Designing an antibody Fv against a Bacillota RNA-directed DNA polymerase

Target sequence, possibly a single domain: MPKVQTSRKKLEQKVRAYKNWIYDNRNRPMREIIKELNVKLIGHYRYYGVTWNFRKITTFLHRVQQFLFKAMNRRGCRRAYTWNGFVEMLKYYPLAKPKTYYCLY

Starting Fv: VH: DVQLKQSGPGLVQPSQSLSITCTVSGFNDILYEDHWVRQSPGKGLEWLGVIAGPNQADYNAAFISRLTISKDNSKSQVFFKMNSLQANDTGIYYCGRVVYFNFLDYWGQGTSVTVSS VL: DIQMTQTTSSLSASLGDRVTISCRASQDDDDDVNWYQQKPDGTVKLLIYYADDLESGVPSRFSGSGSGTDYSLTISNLEQEDIATYFCQQADIDTYTFGGGTKLEIK

The predicted pose of the binder on its target:
Amino acid sequence: MPKVQTSRKKLEQKVRAYKNWIYDNRNRPMREIIKELNVKLIGHYRYYGVTWNFRKITTFLHRVQQFLFKAMNRRGCRRAYTWNGFVEMLKYYPLAKPKTYYCLY
Amino acid sequence: DVQLKQSGPGLVQPSQSLSITCTVSGFNDILYEDHWVRQSPGKGLEWLGVIAGPNQADYNAAFISRLTISKDNSKSQVFFKMNSLQANDTGIYYCGRVVYFNFLDYWGQGTSVTVSS
Amino acid sequence: DIQMTQTTSSLSASLGDRVTISCRASQDDDDDVNWYQQKPDGTVKLLIYYADDLESGVPSRFSGSGSGTDYSLTISNLEQEDIATYFCQQADIDTYTFGGGTKLEIK
Repeated sequence: MPKVQTSRKKLEQKVRAYKNWIYDNRNRPMREIIKELNVKLIGHYRYYGVTWNFRKITTFLHRVQQFLFKAMNRRGCRRAYTWNGFVEMLKYYPLAKPKTYYCLY
Repeated sequence: DVQLKQSGPGLVQPSQSLSITCTVSGFNDILYEDHWVRQSPGKGLEWLGVIAGPNQADYNAAFISRLTISKDNSKSQVFFKMNSLQANDTGIYYCGRVVYFNFLDYWGQGTSVTVSS
Repeated sequence: DIQMTQTTSSLSASLGDRVTISCRASQDDDDDVNWYQQKPDGTVKLLIYYADDLESGVPSRFSGSGSGTDYSLTISNLEQEDIATYFCQQADIDTYTFGGGTKLEIK
């Protein structure tokens, strides 16, 4: 069965959808972008969030962070963040994390 | 001042198992992945697998039948075990850590492994 | 999966030269390429991430460029310490893929 064959394919499709959304919204205030991303992430975790699937959720979150970093640094001709500066910004506007993250750590 | 320190034997006989321990110090972030990569003379760098969270590992399909990656979070240690080594498994084996993005931020010093016939 | 190709396996240049190392991805997966340096003693470090962002502590003579499937690493004003093997890398969703490497030697 292409059982959850869709598991990898769904992950790829979701990643691309987030990438496109972030790109289309890259010029909005960061607080608004993060707020809407968190609504999407919470919905994603509820649909896919099981403890044995931690790595796929982590990979997904890493990709969302990557796309956000690139979008913020490519808004014009200048780079807004180093990698460390971006991580510091995320401390003020945290992305939602899955419940299993908090239970595991 | 993050360090990944590798330990394990460097010389392995054919058909034996390779075990490497990667110990991480100076790191307090909890959202990360630990990867294993090797370099062989004929193939350059080759990704072998990854472990994240308490015990979720994924493997390169070519190695899944003989590779086990595990970890002990209380000791900040990641364990690499590969069975049935052959001469073409000779190379340098690295652990590396990914934090937040899709690149290896930190690398172990490498473990040179020779499989002699 | 994505295959990463570095067609030049070794390259010789003189101190002070400008060298360019190329890397090609088999498909455009919307991931930019990362670059690593492996010194002769085997130590590896990240140089460039996301095609053109310089990692902290890396000399400004290193730069990256490219997009889509074609990427390059440029070293200006080559120095003795730049003797190394350089690898490009891209992440797939579940896996990481490296190029075959380009060994840089100084005459």

The site is largely helical and rich in arginine and lysine, with exposed aromatic side chains among the charges. Residues marked HC (heavy chain) or LC (light chain) belong to the antibody; all others belong to the target. Numbering runs sequentially along each chain.

All structures and effects on binding are computed, and none has been tested experimentally. Each mutant is built on and compared with the reference, the best design so far.

Mutant 1. LC p.Asp92Ser replaces a CDR-L3 aspartate that forms a salt bridge with Arg8 but lies near the like-charged Glu12. Predicted affinity falls. No reliable pose emerges; the attraction to Arg8 probably outweighs any repulsion from Glu12.

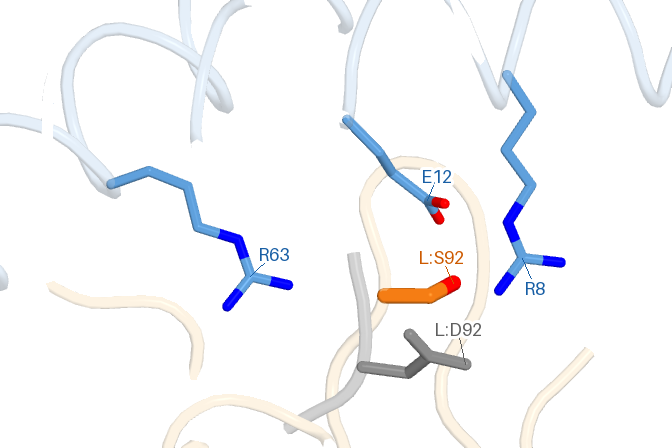
LC p.Asp92Ser near Arg8 and Glu12, with the old side chain gray, the new one orange and target residues blue. Each close-up shows one of several predicted models, with close polar atoms joined by dashes; some don't hold up in repeat predictions, and the text doesn't count them.

Mutant 2. HC p.Tyr100Arg alters a CDR-H3 residue lying against Gln65, Trp83 and Val87. It comes with LC p.Asp52Leu, at a CDR-L2 partner of Arg74 and Arg79, and LC p.Ala91Leu, whose backbone hydrogen-bonds to Arg63. Predicted affinity is essentially unchanged. HC Arg100 retains only Trp83, LC Leu52 makes no lasting contact, and LC Leu91 rests on Arg63. Gains and losses may cancel.

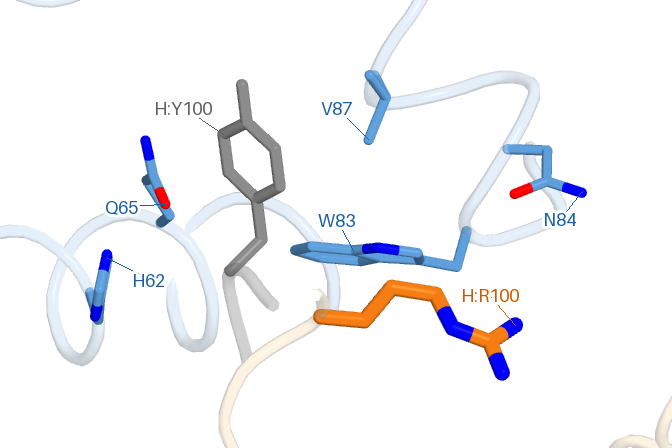
HC p.Tyr100Arg beside Gln65, Trp83 and Val87.

Mutant 3. HC p.Tyr100Leu revisits the tyrosine on Trp83, while LC p.Asp52Glu and LC p.Asp53Glu lengthen the acids facing Arg74 and Arg79. The calculation shows no clear preference. The leucine still meets Gln65 and Trp83, and each glutamate keeps a salt bridge, so the chemistry seems largely preserved.

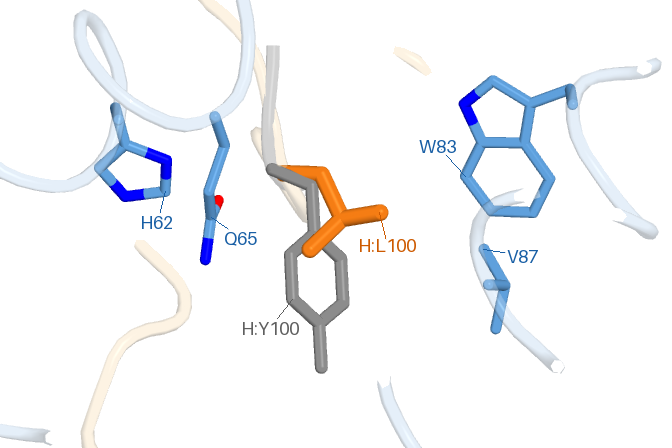
HC p.Tyr100Leu beside His62, Gln65 and Trp83.

Mutant 4. HC p.Asp58Ser removes a CDR-H2 salt bridge to Arg55, and HC p.Tyr100Arg again replaces the ring on Trp83. Predicted affinity falls steeply, and the model finds no dependable pose. Because mutant 2 tolerates that arginine, suspicion falls on the lost salt bridge, although it is not tested alone.

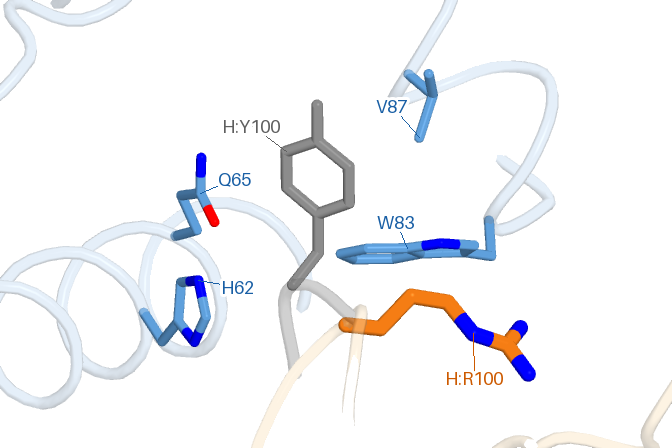
HC p.Tyr100Arg with His62, Gln65, Trp83 and Val87.

Mutant 5. LC p.Asp31Pro changes a CDR-L1 residue paired with Arg63. It is strongly disfavored by the calculation, and its placement is uncertain. Proline both removes the charge and restricts the backbone; either could disturb this loop.

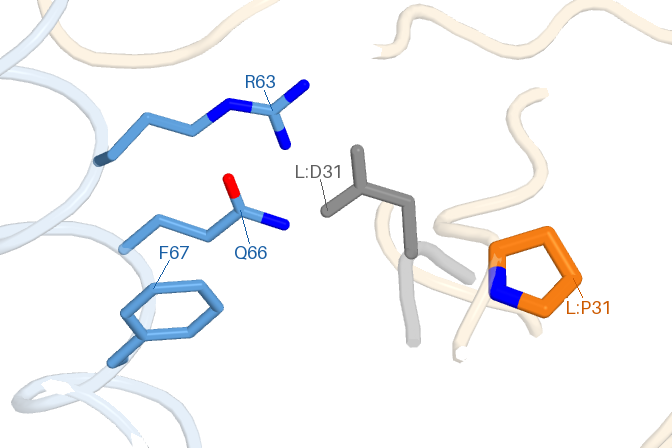
LC p.Asp31Pro laid onto the reference pose, near Arg63 and Gln66.

Mutant 6. HC p.Leu31Val shortens a CDR-H1 residue touching Leu61, Lys97 and Tyr101. HC p.Phe101Trp enlarges a CDR-H3 ring amid Gln65, Gln66, Phe69, Trp83 and Phe86, and LC p.Asp53Ala removes a salt bridge to Arg79. Predicted affinity decreases sharply. With no trustworthy pose, crowding and lost charge both remain possible causes.

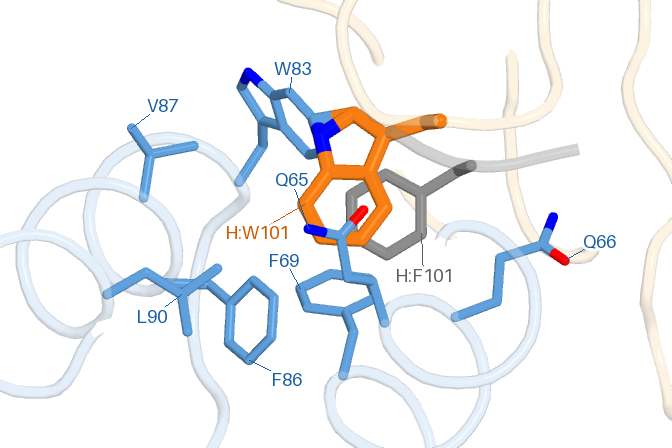
HC p.Phe101Trp among Gln65, Phe69, Trp83 and Phe86.

Mutant 7. HC p.Leu31Ala trims the same leucine, and LC p.Ile93Trp enlarges a CDR-L3 residue resting on Leu11, Glu12 and Val15. Predicted affinity rises, and this mutant becomes the reference. The pose shifts, giving several residues new partners. HC Ala31 touches Tyr105, while the tryptophan keeps the isoleucine's contacts and adds Arg8, Lys56, Thr59 and Phe60. Its broad ring plausibly fills the space between helices better, though the alanine may contribute too.

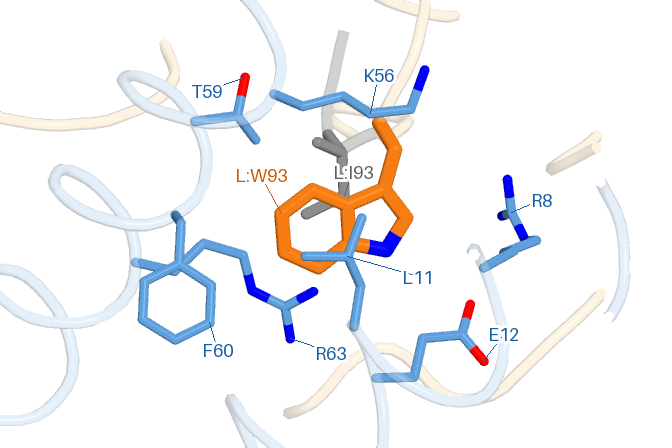
LC p.Ile93Trp near Leu11, Thr59 and Phe60, with the old binder laid onto the new pose.

Mutant 8. LC p.Asp53Lys, LC p.Asp92Glu and LC p.Asp94Gln alter salt bridges to Lys70, Arg8 and Lys56, respectively. The set is heavily disfavored by the calculation and yields no convincing pose. Reversing one charge and removing another probably suits this basic surface poorly, but the individual costs are unknown.

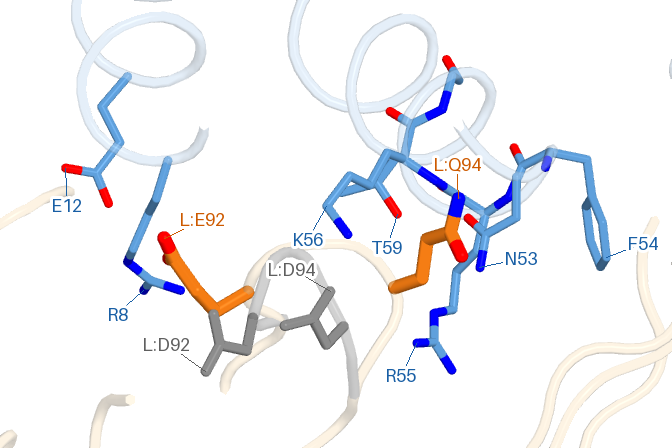
LC p.Asp94Gln and LC p.Asp92Glu laid onto the reference pose, near Lys56 and Arg8.

Mutant 9. HC p.Phe101Gly removes the ring among Gln65, Gln66, Phe69, Trp83 and Phe86. LC p.Asp29Asn neutralizes a partner of Arg63, and LC p.Thr95Val changes a residue with no steady target contact. Predicted affinity increases, so all three edits are carried forward. The glycine backbone hydrogen-bonds to His62, the asparagine hydrogen-bonds to Arg63, and the valine stays clear of the target. HC Phe103 now meets Trp83, suggesting that CDR-H3 resettles, though no edit can be credited alone.

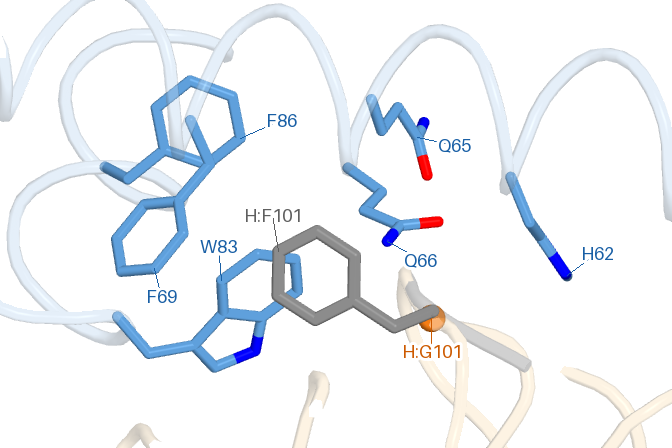
HC p.Phe101Gly near His62, Gln65 and Trp83.

Mutant 10. LC p.Asp31Tyr replaces a residue now only grazing Gln66, and LC p.Tyr49His changes a framework ring lying on Phe69 and Trp83. Predicted affinity falls markedly, leaving no credible pose. Histidine may cover the aromatic patch less well, or CDR-L1 may depend on its aspartate, as mutant 5 also suggests.

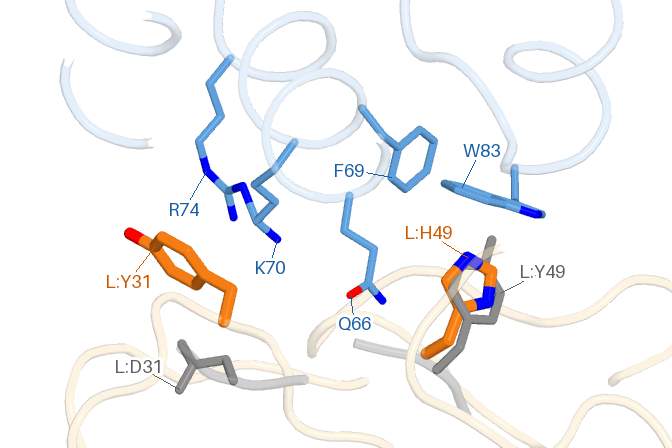
LC p.Tyr49His and LC p.Asp31Tyr with Gln66, Phe69 and Trp83.

Mutant 11. LC p.Asp32Asn neutralizes a CDR-L1 residue that touches Gln66 and forms a salt bridge with Arg63. It is favored by the calculation and joins the reference. The asparagine only brushes these residues, while LC Trp93 gains contact with Arg63. The contacts do not readily explain the gain; easing repulsion within this acidic loop is one possibility.

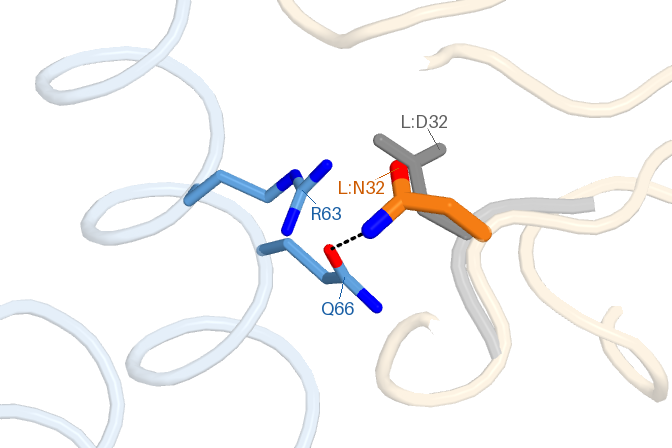
LC p.Asp32Asn beside Arg63 and Gln66.

Mutant 12. HC p.Asp29Arg reverses a CDR-H1 charge paired with Lys91, and LC p.Asn32Phe puts a ring where the asparagine brushes Arg63 and Gln66. Predicted affinity decreases. The arginine merely grazes Tyr105. The phenylalanine lies against Arg63, Gln66 and Phe67, but LC Asp30 loses its salt bridge to Lys19. The added packing apparently cannot repay the lost charge pairs.

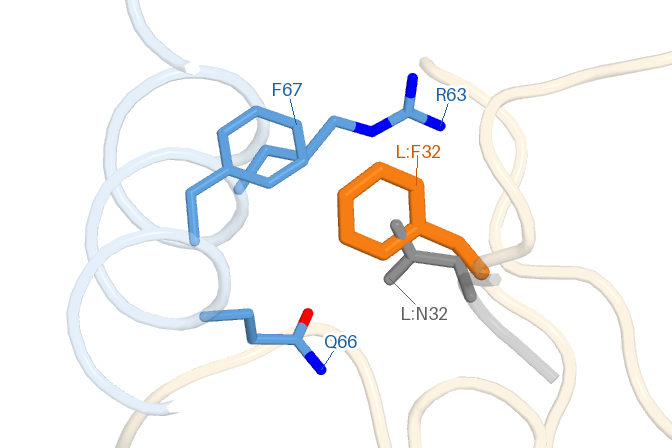
LC p.Asn32Phe beside Arg63, Gln66 and Phe67.

Mutant 13. HC p.Ala52Arg enlarges a small CDR-H2 residue on Phe54, and LC p.Asp52Glu lengthens an acid now paired with Lys70. Predicted affinity falls substantially. The glutamate bridges Lys70 and Arg74, whereas the arginine lies on Tyr101, and HC Glu33 and HC Val50 lose Arg55. Since mutant 3 tolerates this glutamate, the bulky positive arginine is the likelier cause.

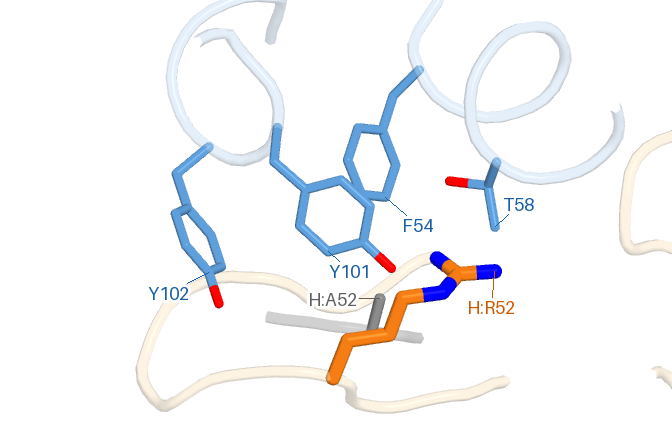
HC p.Ala52Arg near Phe54 and Tyr101.

Mutant 14. LC p.Asp52Tyr exchanges the same partner of Lys70 for an aromatic ring. The calculation disfavors it. The tyrosine scarcely reaches Lys70, and LC Ala91 and LC Trp93 lose Arg63. Mutant 2 loses this acid without net cost, so its value may depend on the shifted pose, or tyrosine may simply fit poorly.

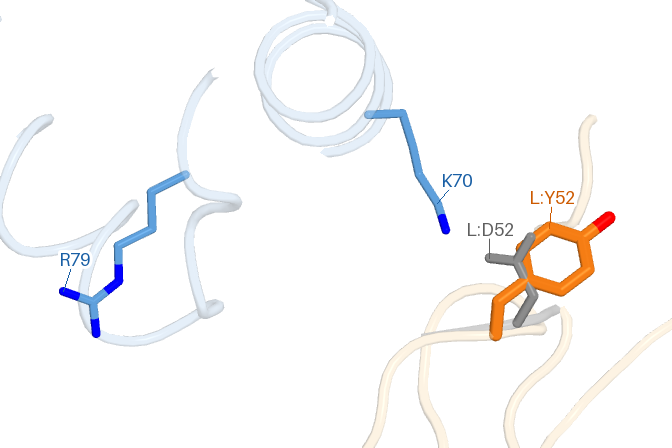
LC p.Asp52Tyr near Lys70 and Arg79.

Mutant 15. HC p.Phe103Tyr adds a hydroxyl to the CDR-H3 ring resting on Trp83. Predicted affinity decreases greatly. The tyrosine makes only glancing contact with Gln66 and Trp83, and LC Asp28 and LC Asp30 lose Arg16. The hydroxyl may be hard to accommodate, unsettling distant contacts as well.

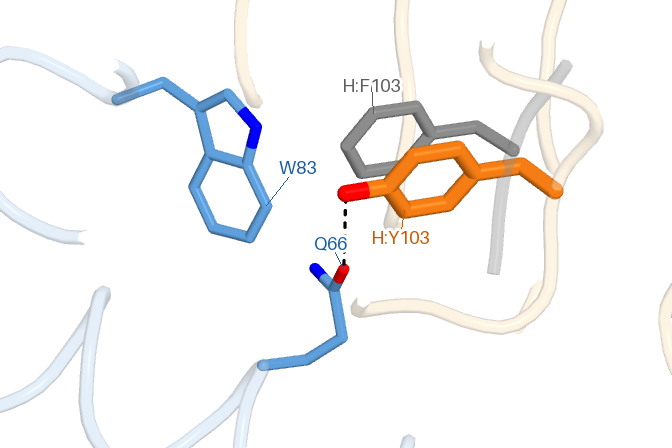
HC p.Phe103Tyr beside Gln66 and Trp83.

The best design overall is mutant 11, with a confidently modeled interface and predicted affinity far above the start. It carries HC p.Leu31Ala, HC p.Phe101Gly, LC p.Asp29Asn, LC p.Asp32Asn, LC p.Ile93Trp and LC p.Thr95Val.

Final Fv: VH: DVQLKQSGPGLVQPSQSLSITCTVSGFNDIAYEDHWVRQSPGKGLEWLGVIAGPNQADYNAAFISRLTISKDNSKSQVFFKMNSLQANDTGIYYCGRVVYGNFLDYWGQGTSVTVSS VL: DIQMTQTTSSLSASLGDRVTISCRASQDNDDNVNWYQQKPDGTVKLLIYYADDLESGVPSRFSGSGSGTDYSLTISNLEQEDIATYFCQQADWDVYTFGGGTKLEIK

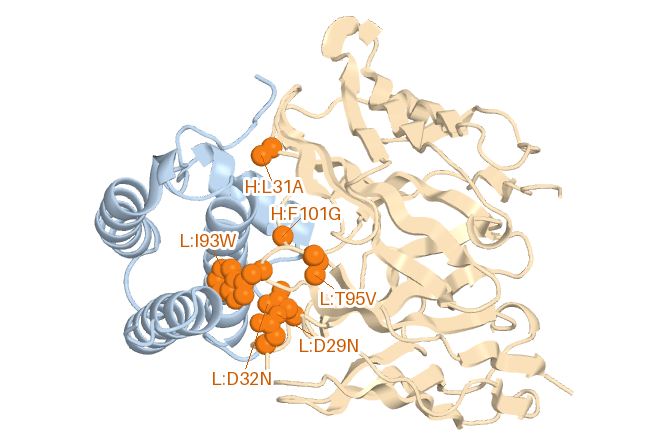
The final complex, target pale blue and binder pale orange, with side chains that differ from the start as orange spheres.

Against this target, the predictions favor acids facing basic side chains: LC Asp92 at Arg8 and LC Asp52 at Lys70 and, on less direct evidence, LC Asp94 at Lys56, LC Asp53 at Lys70 and Arg79, HC Asp29 at Lys91, and HC Glu33 and HC Asp58 around Arg55. Near Arg63, they favor neutral amides at LC 32 and possibly LC 29, with LC Asp31 retained.

Aromatic rings supply much of the modeled packing: LC Trp93 among Leu11, Val15 and Phe60, and HC Phe103, LC Tyr49 and the more replaceable HC Tyr100 around Trp83. Small residues at HC 31, HC 52 and HC 101 accompany the favored designs. The predictions argue against proline at LC 31, tyrosine at LC 52 or HC 103, and, more tentatively, positive charges in place of the acids facing this basic surface.